Minibinder against a bacterial acylphosphatase: what each mutation does

The target is acylphosphatase, from Bacteria.

Target sequence: MKAVRIVVAGLVQGVWYRASTRREAQRLNLSGWVRNLPDGRVEIQAQGPDQALEELIHWCHEGPPGARVTAVTVEPLAPEPQLCGFEVRY

Starting binder sequence: QQQEEGESEAARRRRLRRLLRLARRLLRKLRGAKTRREAKAVIREFYEAAGEKRDARTSQRVLSRMSDRAAIRKVREYLEDVVEHIERQLQ

Predicted complex (target, then binder):
Amino acid sequence: MKAVRIVVAGLVQGVWYRASTRREAQRLNLSGWVRNLPDGRVEIQAQGPDQALEELIHWCHEGPPGARVTAVTVEPLAPEPQLCGFEVRY
Amino acid sequence: QQQEEGESEAARRRRLRRLLRLARRLLRKLRGAKTRREAKAVIREFYEAAGEKRDARTSQRVLSRMSDRAAIRKVREYLEDVVEHIERQLQ
């Protein structure tokens, strides 16, 4: 089990990016969360198998229709075993 | 966002309950909607109540590029997802 912090820049708020991230993460059986940052970026913490994380990261470069992603930054994190499911944080 | 960082669990649950009630009311309003203008108003109200000013503003431009039917469907699907998700968080 690995964990990553993903930060997505671009036109990513107001295009349903967070909700779409949750659906993608659920499909991949990843746990974690996604939130809006005050500066207009989106922040994701995701954990699970390497291949599922790589698939989520790949998806983040595209996002939902209407998003225009200009950067995806990924850094490793220590896993938090208590995280269950994937949620949007408002 | 800073409000969320300092927020107690009880306060977070109260805020989620308010947003859930609002999302449910807005979904009922969408049942009678026929225009993207109505869909834009609905999602703006939700985002503003959630404190999501950028989402509120950008969603207006995004929805303006859609047909009436597509805009209504998009907002309905989003709010349905919000309801399902908040219900799970409150269980």

All the binding effects described here come from a structure prediction model; none has been measured in a lab.

1. The first step makes two mutations in the binder: glutamate 4 to aspartate and aspartate 81 to valine. Glu4 sits in a loop with no lasting contact to the target, while Asp81, on helix 4, forms a salt bridge with the target's Arg22. The predicted consequence for complex formation is a large loss, so the working design stays as it was. The model no longer settles on a reliable placement, so there are no new contacts to read. Valine has no charge to offer an arginine, which may be the main problem, but the pair was not tested separately.

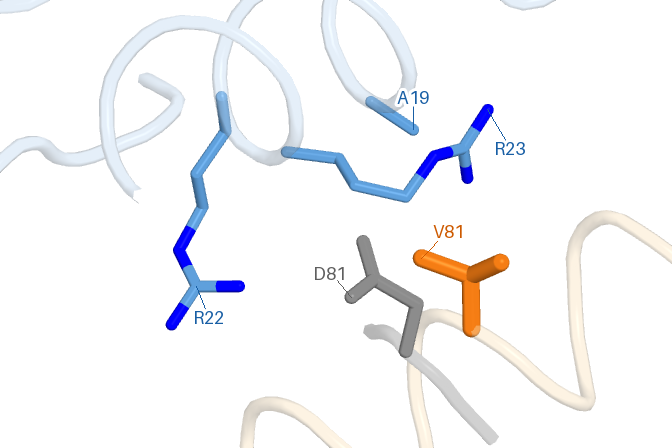
Close-up of aspartate 81 to valine, with the old side chain in gray, the new one in orange and target residues Ala19, Arg22 and Arg23 in blue. Here and below, any dashes link polar atoms that lie close in one sampled model; only those that persist from model to model count as bonds in the text.

2. Next come serine 59 to glutamine and histidine 85 to serine. Ser59, on helix 3, only grazes the target's Gly14. His85, on helix 4, hydrogen-bonds to Arg22 and to the backbone of Val88, and lies against Arg22, Glu87, Val88 and Tyr90. Checked in silico, the pair looks like a binder downgrade, and the working design is unchanged. Gln59 gains contact with Gly14 and Trp16, but Ser85 keeps only Arg22 and a hydrogen bond to Glu87. Serine is probably too small to replace what histidine did there, though the glutamine could also contribute.

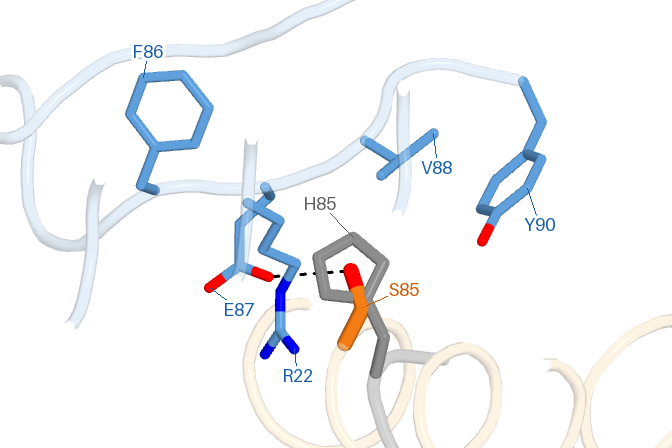
Close-up of histidine 85 to serine, with target residues Arg22, Phe86, Glu87, Val88 and Tyr90.

3. This step is a single mutation, leucine 19 to tyrosine, on helix 1. The leucine has no lasting contact with the target. Against acylphosphatase, the tyrosine makes for a better binder by prediction, and it is carried forward into the working design. Tyr19 now rests against the target's Tyr90. A likely reason is that a larger, aromatic side chain can reach a neighbor that leucine did not.

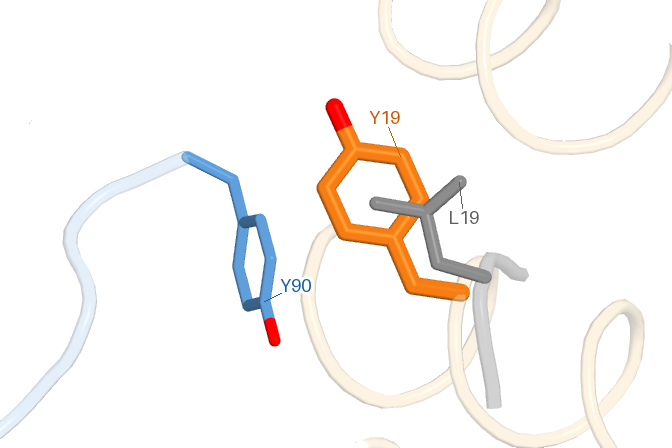
Close-up of leucine 19 to tyrosine, with target residue Tyr90.

4. Now tyrosine 47 to proline, on helix 2. The tyrosine hydrogen-bonds to the target's Trp16. A quick computational pass suggests the change hurts binding, so tyrosine stays. Pro47 has no lasting contact with the target, and the whole binder is modelled in a different pose. Proline's side chain cannot form the lost hydrogen bond, which may be part of the cause.

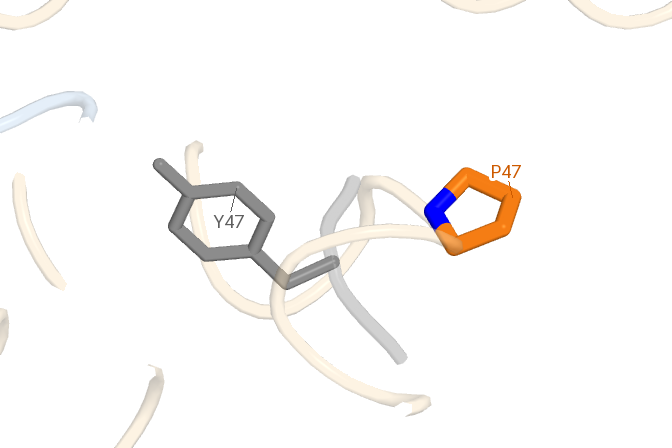
Close-up of tyrosine 47 to proline, the old binder laid onto the new pose, with no target residue near enough to be drawn.

5. Here tyrosine 78 to arginine is examined. Tyr78, on helix 4, lies against the target's Trp16 and Ala19. Predicted binding is greatly diminished by the mutation, and the working design keeps its tyrosine. The model gives no trustworthy pose, so Arg78's contacts are unknown. The likely trouble is the loss of an aromatic ring, with a charge put in its place.

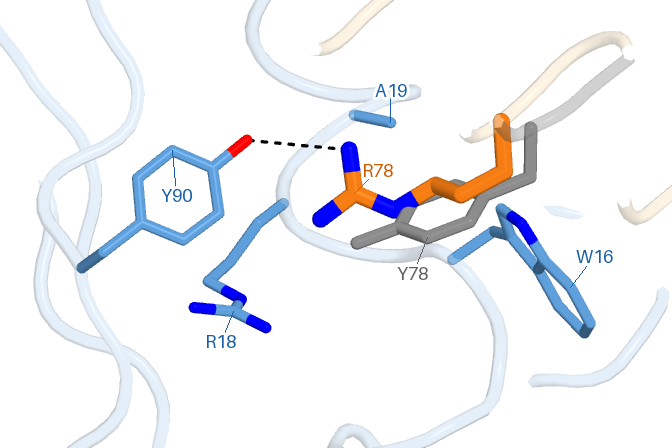
Close-up of tyrosine 78 to arginine, with target residues Trp16, Arg18, Ala19 and Tyr90.

6. Two mutations again: glutamine 1 to aspartate and tyrosine 47 to glutamine. Gln1 is in a loop and has no steady partner on the target; Tyr47 still hydrogen-bonds to Trp16. Taken together, they appear to disfavor binding in the model, and neither is kept. Asp1 just brushes Tyr90, and Gln47 touches nothing lasting. Ser59 and Val62 pick up contacts around Gly14, Val15 and Trp16, but Tyr19 loses Tyr90, Glu52 loses its hydrogen bond to Asn36, and Arg54 loses Gln13. Glutamine is polar too, yet it does not recover the bond to Trp16; how much each mutation matters is unresolved.

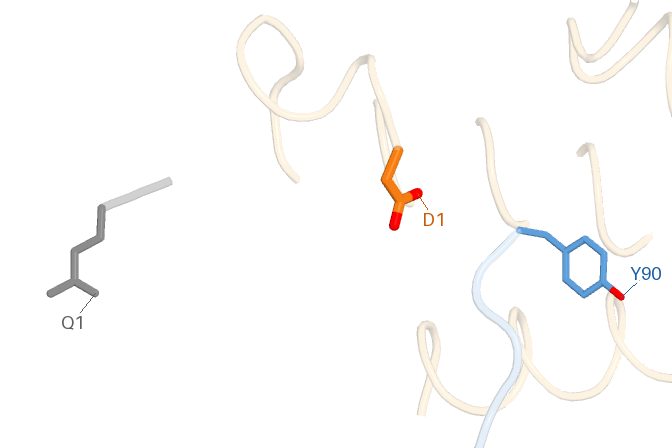
Close-up of glutamine 1 to aspartate, the old binder laid onto the new pose, with target residue Tyr90.

7. The mutation is glutamate 52 to phenylalanine, in a loop. Glu52 forms a salt bridge with the target's Arg18 and a hydrogen bond to Asn36. Its predicted consequence for the complex is a large loss, and the glutamate stays in the working design. No dependable pose comes back. Phenylalanine is uncharged and cannot pair with Arg18, which probably explains much of the drop.

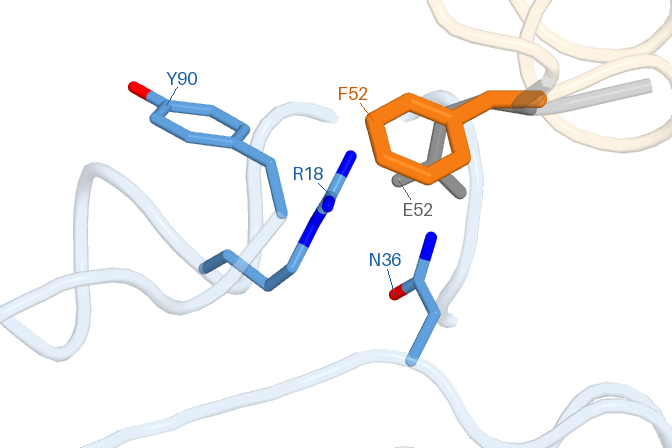
Close-up of glutamate 52 to phenylalanine, the variant laid onto the earlier design's pose, with target residues Arg18, Asn36 and Tyr90.

8. Next is valine 62 to threonine, on helix 3, where the valine sits against the target's Trp16. Checked in silico, it looks like a binder downgrade, so valine remains. Thr62 makes a hydrogen bond to the backbone of Gly14 but gives up Trp16. The new bond apparently does not repay the lost contact with that large aromatic residue.

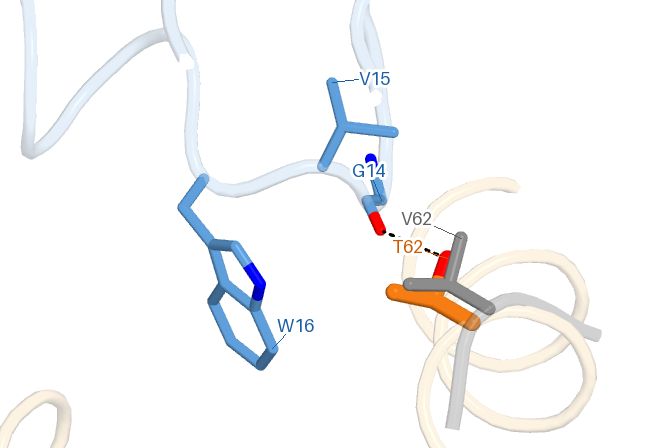
Close-up of valine 62 to threonine, with target residues Gly14, Val15 and Trp16.

9. This step pairs tyrosine 47 to valine with aspartate 81 to phenylalanine. Tyr47 hydrogen-bonds to Trp16, and Asp81 holds its salt bridge with Arg22. Against the target, the pair makes for a much worse binder by prediction, and the working design is untouched. The pose is too uncertain to read contacts from. Both replacements are nonpolar, so neither can restore the polar interaction it displaces, but the two effects cannot be separated.

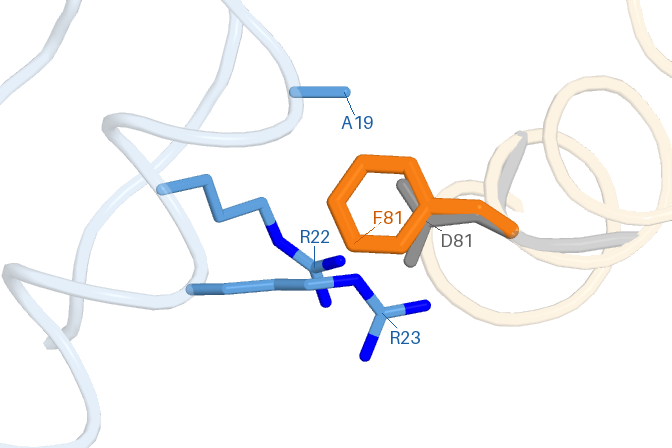
Close-up of aspartate 81 to phenylalanine, the variant laid onto the earlier design's pose, with target residues Ala19, Arg22 and Arg23.

10. Two helix 3 mutations follow: threonine 58 to asparagine and arginine 61 to glutamine. Thr58 lies against the target's Gln13 and Gly14, while Arg61 has only a glancing contact with Leu11. A quick pass through the model suggests the pair helps binding, and both enter the working design. Asn58 touches Leu11 and Gly14 and hydrogen-bonds to the backbone of Gln13. Gln61 has no lasting contact, and elsewhere Gln89 gains a hydrogen bond to the backbone of Val88. Asparagine's polar side chain suits that new bond, though the gain belongs to the pair.

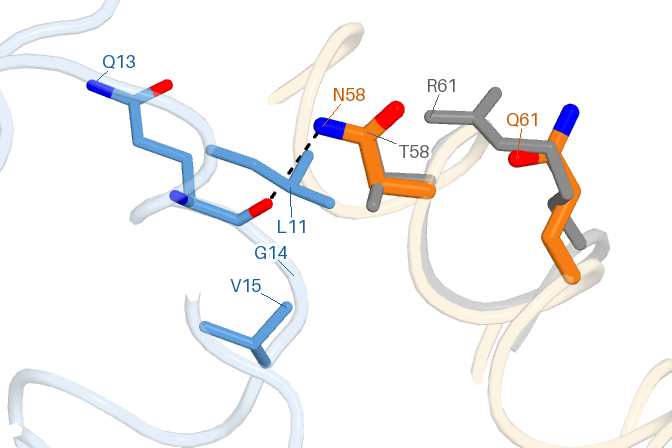
Close-up of threonine 58 to asparagine and arginine 61 to glutamine, with target residues Leu11, Gln13, Gly14 and Val15.

11. Here aspartate 55 to glutamine, on helix 3, is examined. Asp55 forms a salt bridge with the target's Arg18, hydrogen-bonds to Asn36 and to the backbone of Gly14, and touches Gln13 and Gly14. Predicted binding is greatly diminished by the change, so the aspartate stays. The model finds no convincing pose. Glutamine is polar but neutral, so the missing negative charge opposite Arg18 is the likeliest cause.

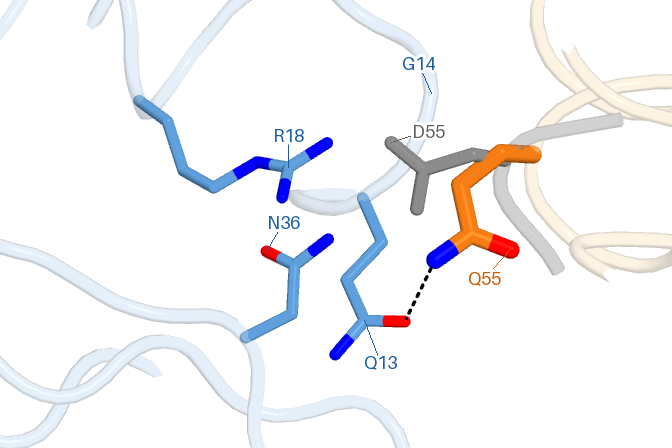
Close-up of aspartate 55 to glutamine, with target residues Gln13, Gly14, Arg18 and Asn36.

12. Aspartate 55 to glutamine returns, now with asparagine 58 to threonine, which puts back the starting residue at 58. Asp55 has the contacts just described; Asn58 touches Leu11 and Gly14 and bonds to the backbone of Gln13. Taken together, the mutations appear to disfavor binding strongly in the model, and neither is adopted. Again no reliable pose emerges. The loss of Asp55 is enough to account for this, so the step says little about position 58.

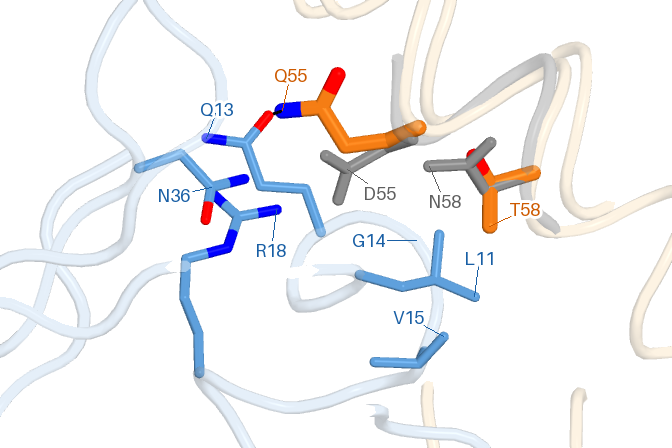
Close-up of aspartate 55 to glutamine and asparagine 58 to threonine, with target residues Leu11, Gln13, Gly14, Val15, Arg18 and Asn36.

13. This step moves to the N-terminal loop: glutamine 3 to leucine and glutamate 5 to glutamine. Gln3 lightly touches the target's Arg35, and Glu5 has no steady contact. The predicted consequence for the complex is no real difference, and the working design stays as it is. Neither new residue gains a lasting contact, while Asn58 loses its contact with Gly14. The loop seems to carry little of the interface, which would fit.

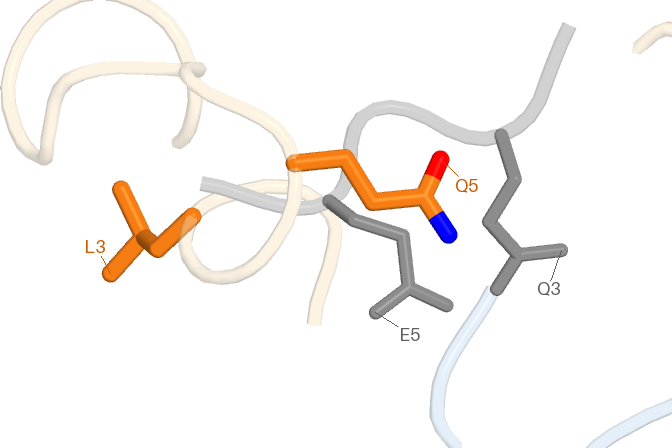
Close-up of glutamine 3 to leucine and glutamate 5 to glutamine, the old binder laid onto the new pose, with no target residue near enough to be drawn.

14. Next are arginine 54 to threonine, on helix 3, and glutamine 89 to asparagine, on helix 4. Arg54 lies against the target's Gln13, Asp39 and Gly40 and hydrogen-bonds to the backbone of Pro38; Gln89 bonds to the backbone of Val88. Checked in silico, the pair looks like a binder downgrade, and neither is kept. Thr54 retains only Gln13, and Asn89 bonds to Glu87 instead. Threonine is probably too short to cover what arginine reached, but Asn89 may share the blame.

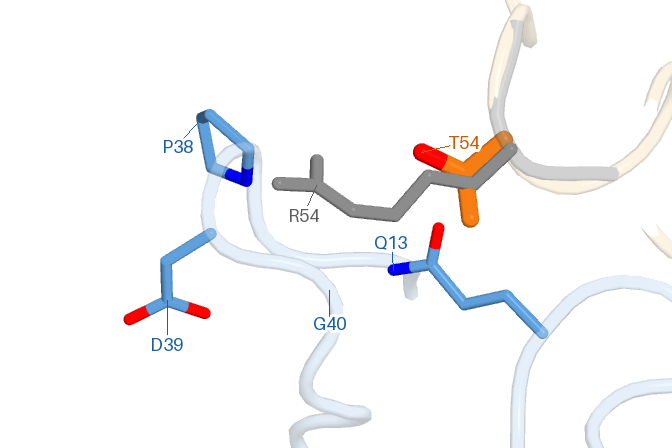
Close-up of arginine 54 to threonine, with target residues Gln13, Pro38, Asp39 and Gly40.

15. The mutations are tyrosine 19 to phenylalanine and arginine 54 to lysine. Tyr19 rests against Tyr90, and Arg54 has the contacts given in the previous step. Against the target, the pair makes for a much worse binder by prediction, so both original residues stay. Phe19 only skims Tyr90, and Ile86 loses that residue too. Lys54 keeps Gly40 and the bond to Pro38's backbone but loses Gln13 and Asp39. Both changes are chemically mild, and the lost contacts do not fully explain so large a drop.

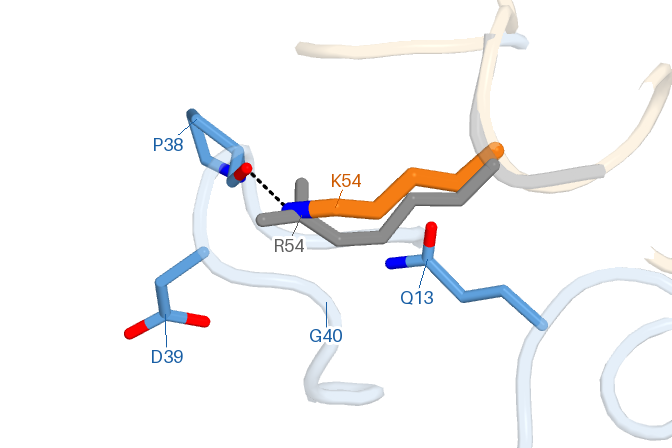
Close-up of arginine 54 to lysine, with target residues Gln13, Pro38, Asp39 and Gly40.

16. Now leucine 63 to glutamate, on helix 3, and valine 82 to leucine, on helix 4. Leu63 makes slight contact with the target's Trp16, and Val82 does the same with Tyr90. A quick pass suggests the pair hurts binding badly, and the working design is unchanged. There is no pose worth interpreting. Placing a charged glutamate where a nonpolar residue faced Trp16 is the more suspect change, though the pair was not split.

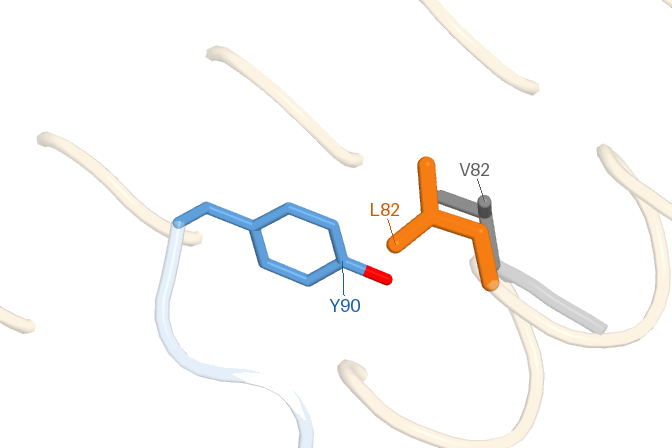
Close-up of valine 82 to leucine, the variant laid onto the earlier design's pose, with target residue Tyr90.

17. Here valine 62 to arginine and histidine 85 to asparagine are examined. Val62 lightly touches the target's Gly14, Val15 and Trp16. His85 hydrogen-bonds to Arg22 and the backbone of Val88, and lies against Arg22, Glu87 and Val88. Predicted binding is greatly enhanced by the pair, and both mutations are carried forward. Arg62 lies against Val15 and Trp16, and Met66 also reaches Trp16. Asn85 keeps both hydrogen bonds and adds one to Tyr90, while Asp81 loses its salt bridge with Arg22. Arginine's longer side chain may cover Trp16 better, but the gain cannot be divided between the two.

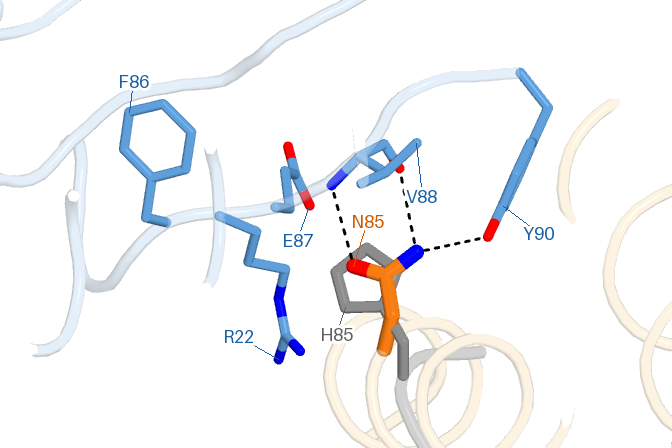
Close-up of histidine 85 to asparagine, with target residues Arg22, Phe86, Glu87, Val88 and Tyr90.

The best design overall is the one from this last step. It carries leucine 19 to tyrosine, threonine 58 to asparagine, arginine 61 to glutamine, valine 62 to arginine and histidine 85 to asparagine, and it is predicted to bind far better than the start.

Final binder sequence: QQQEEGESEAARRRRLRRYLRLARRLLRKLRGAKTRREAKAVIREFYEAAGEKRDARNSQQRLSRMSDRAAIRKVREYLEDVVENIERQLQ

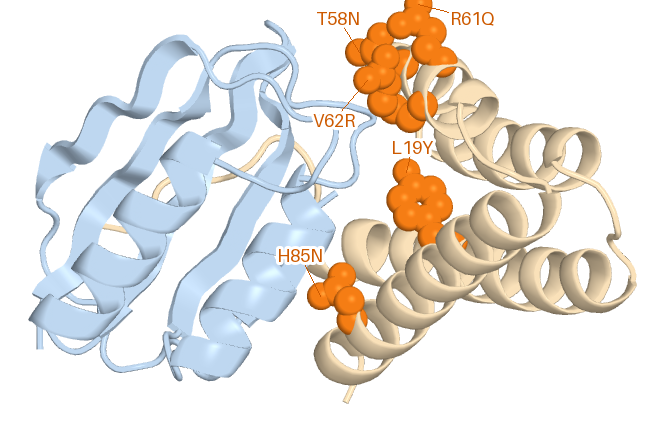
The whole final complex, with the target in pale blue, the binder in pale orange and the side chains that differ from the start as orange spheres.

What does this target want from a binder? The predictions favor negative charge facing its arginines. Asp55 and Glu52 both pair with Arg18, and replacing either one alone with a neutral residue is very costly. Asp81, which pairs with Arg23 in the final model, also seems worth keeping, although it was only changed alongside other residues.

Around Trp16, the predictions favor side chains that cover the ring. Tyr78 should stay aromatic rather than become arginine. Position 62 does poorly with threonine and seems to accept arginine, while a glutamate at 63 looks risky; those last two were tested only in pairs. Tyr47 is best left alone, since all three replacements fared worse, although its bond to Trp16 is absent from the final interface.

Near Tyr90, a tyrosine at 19 is favored over leucine. Position 85 appears to want a side chain that can hydrogen-bond to both Arg22 and the backbone of Val88, as asparagine does and serine does not. On helix 3, asparagine at 58 and arginine at 54 look like good choices, again with the doubt that comes from paired changes. The N-terminal loop around positions 3 and 5 offers little to gain.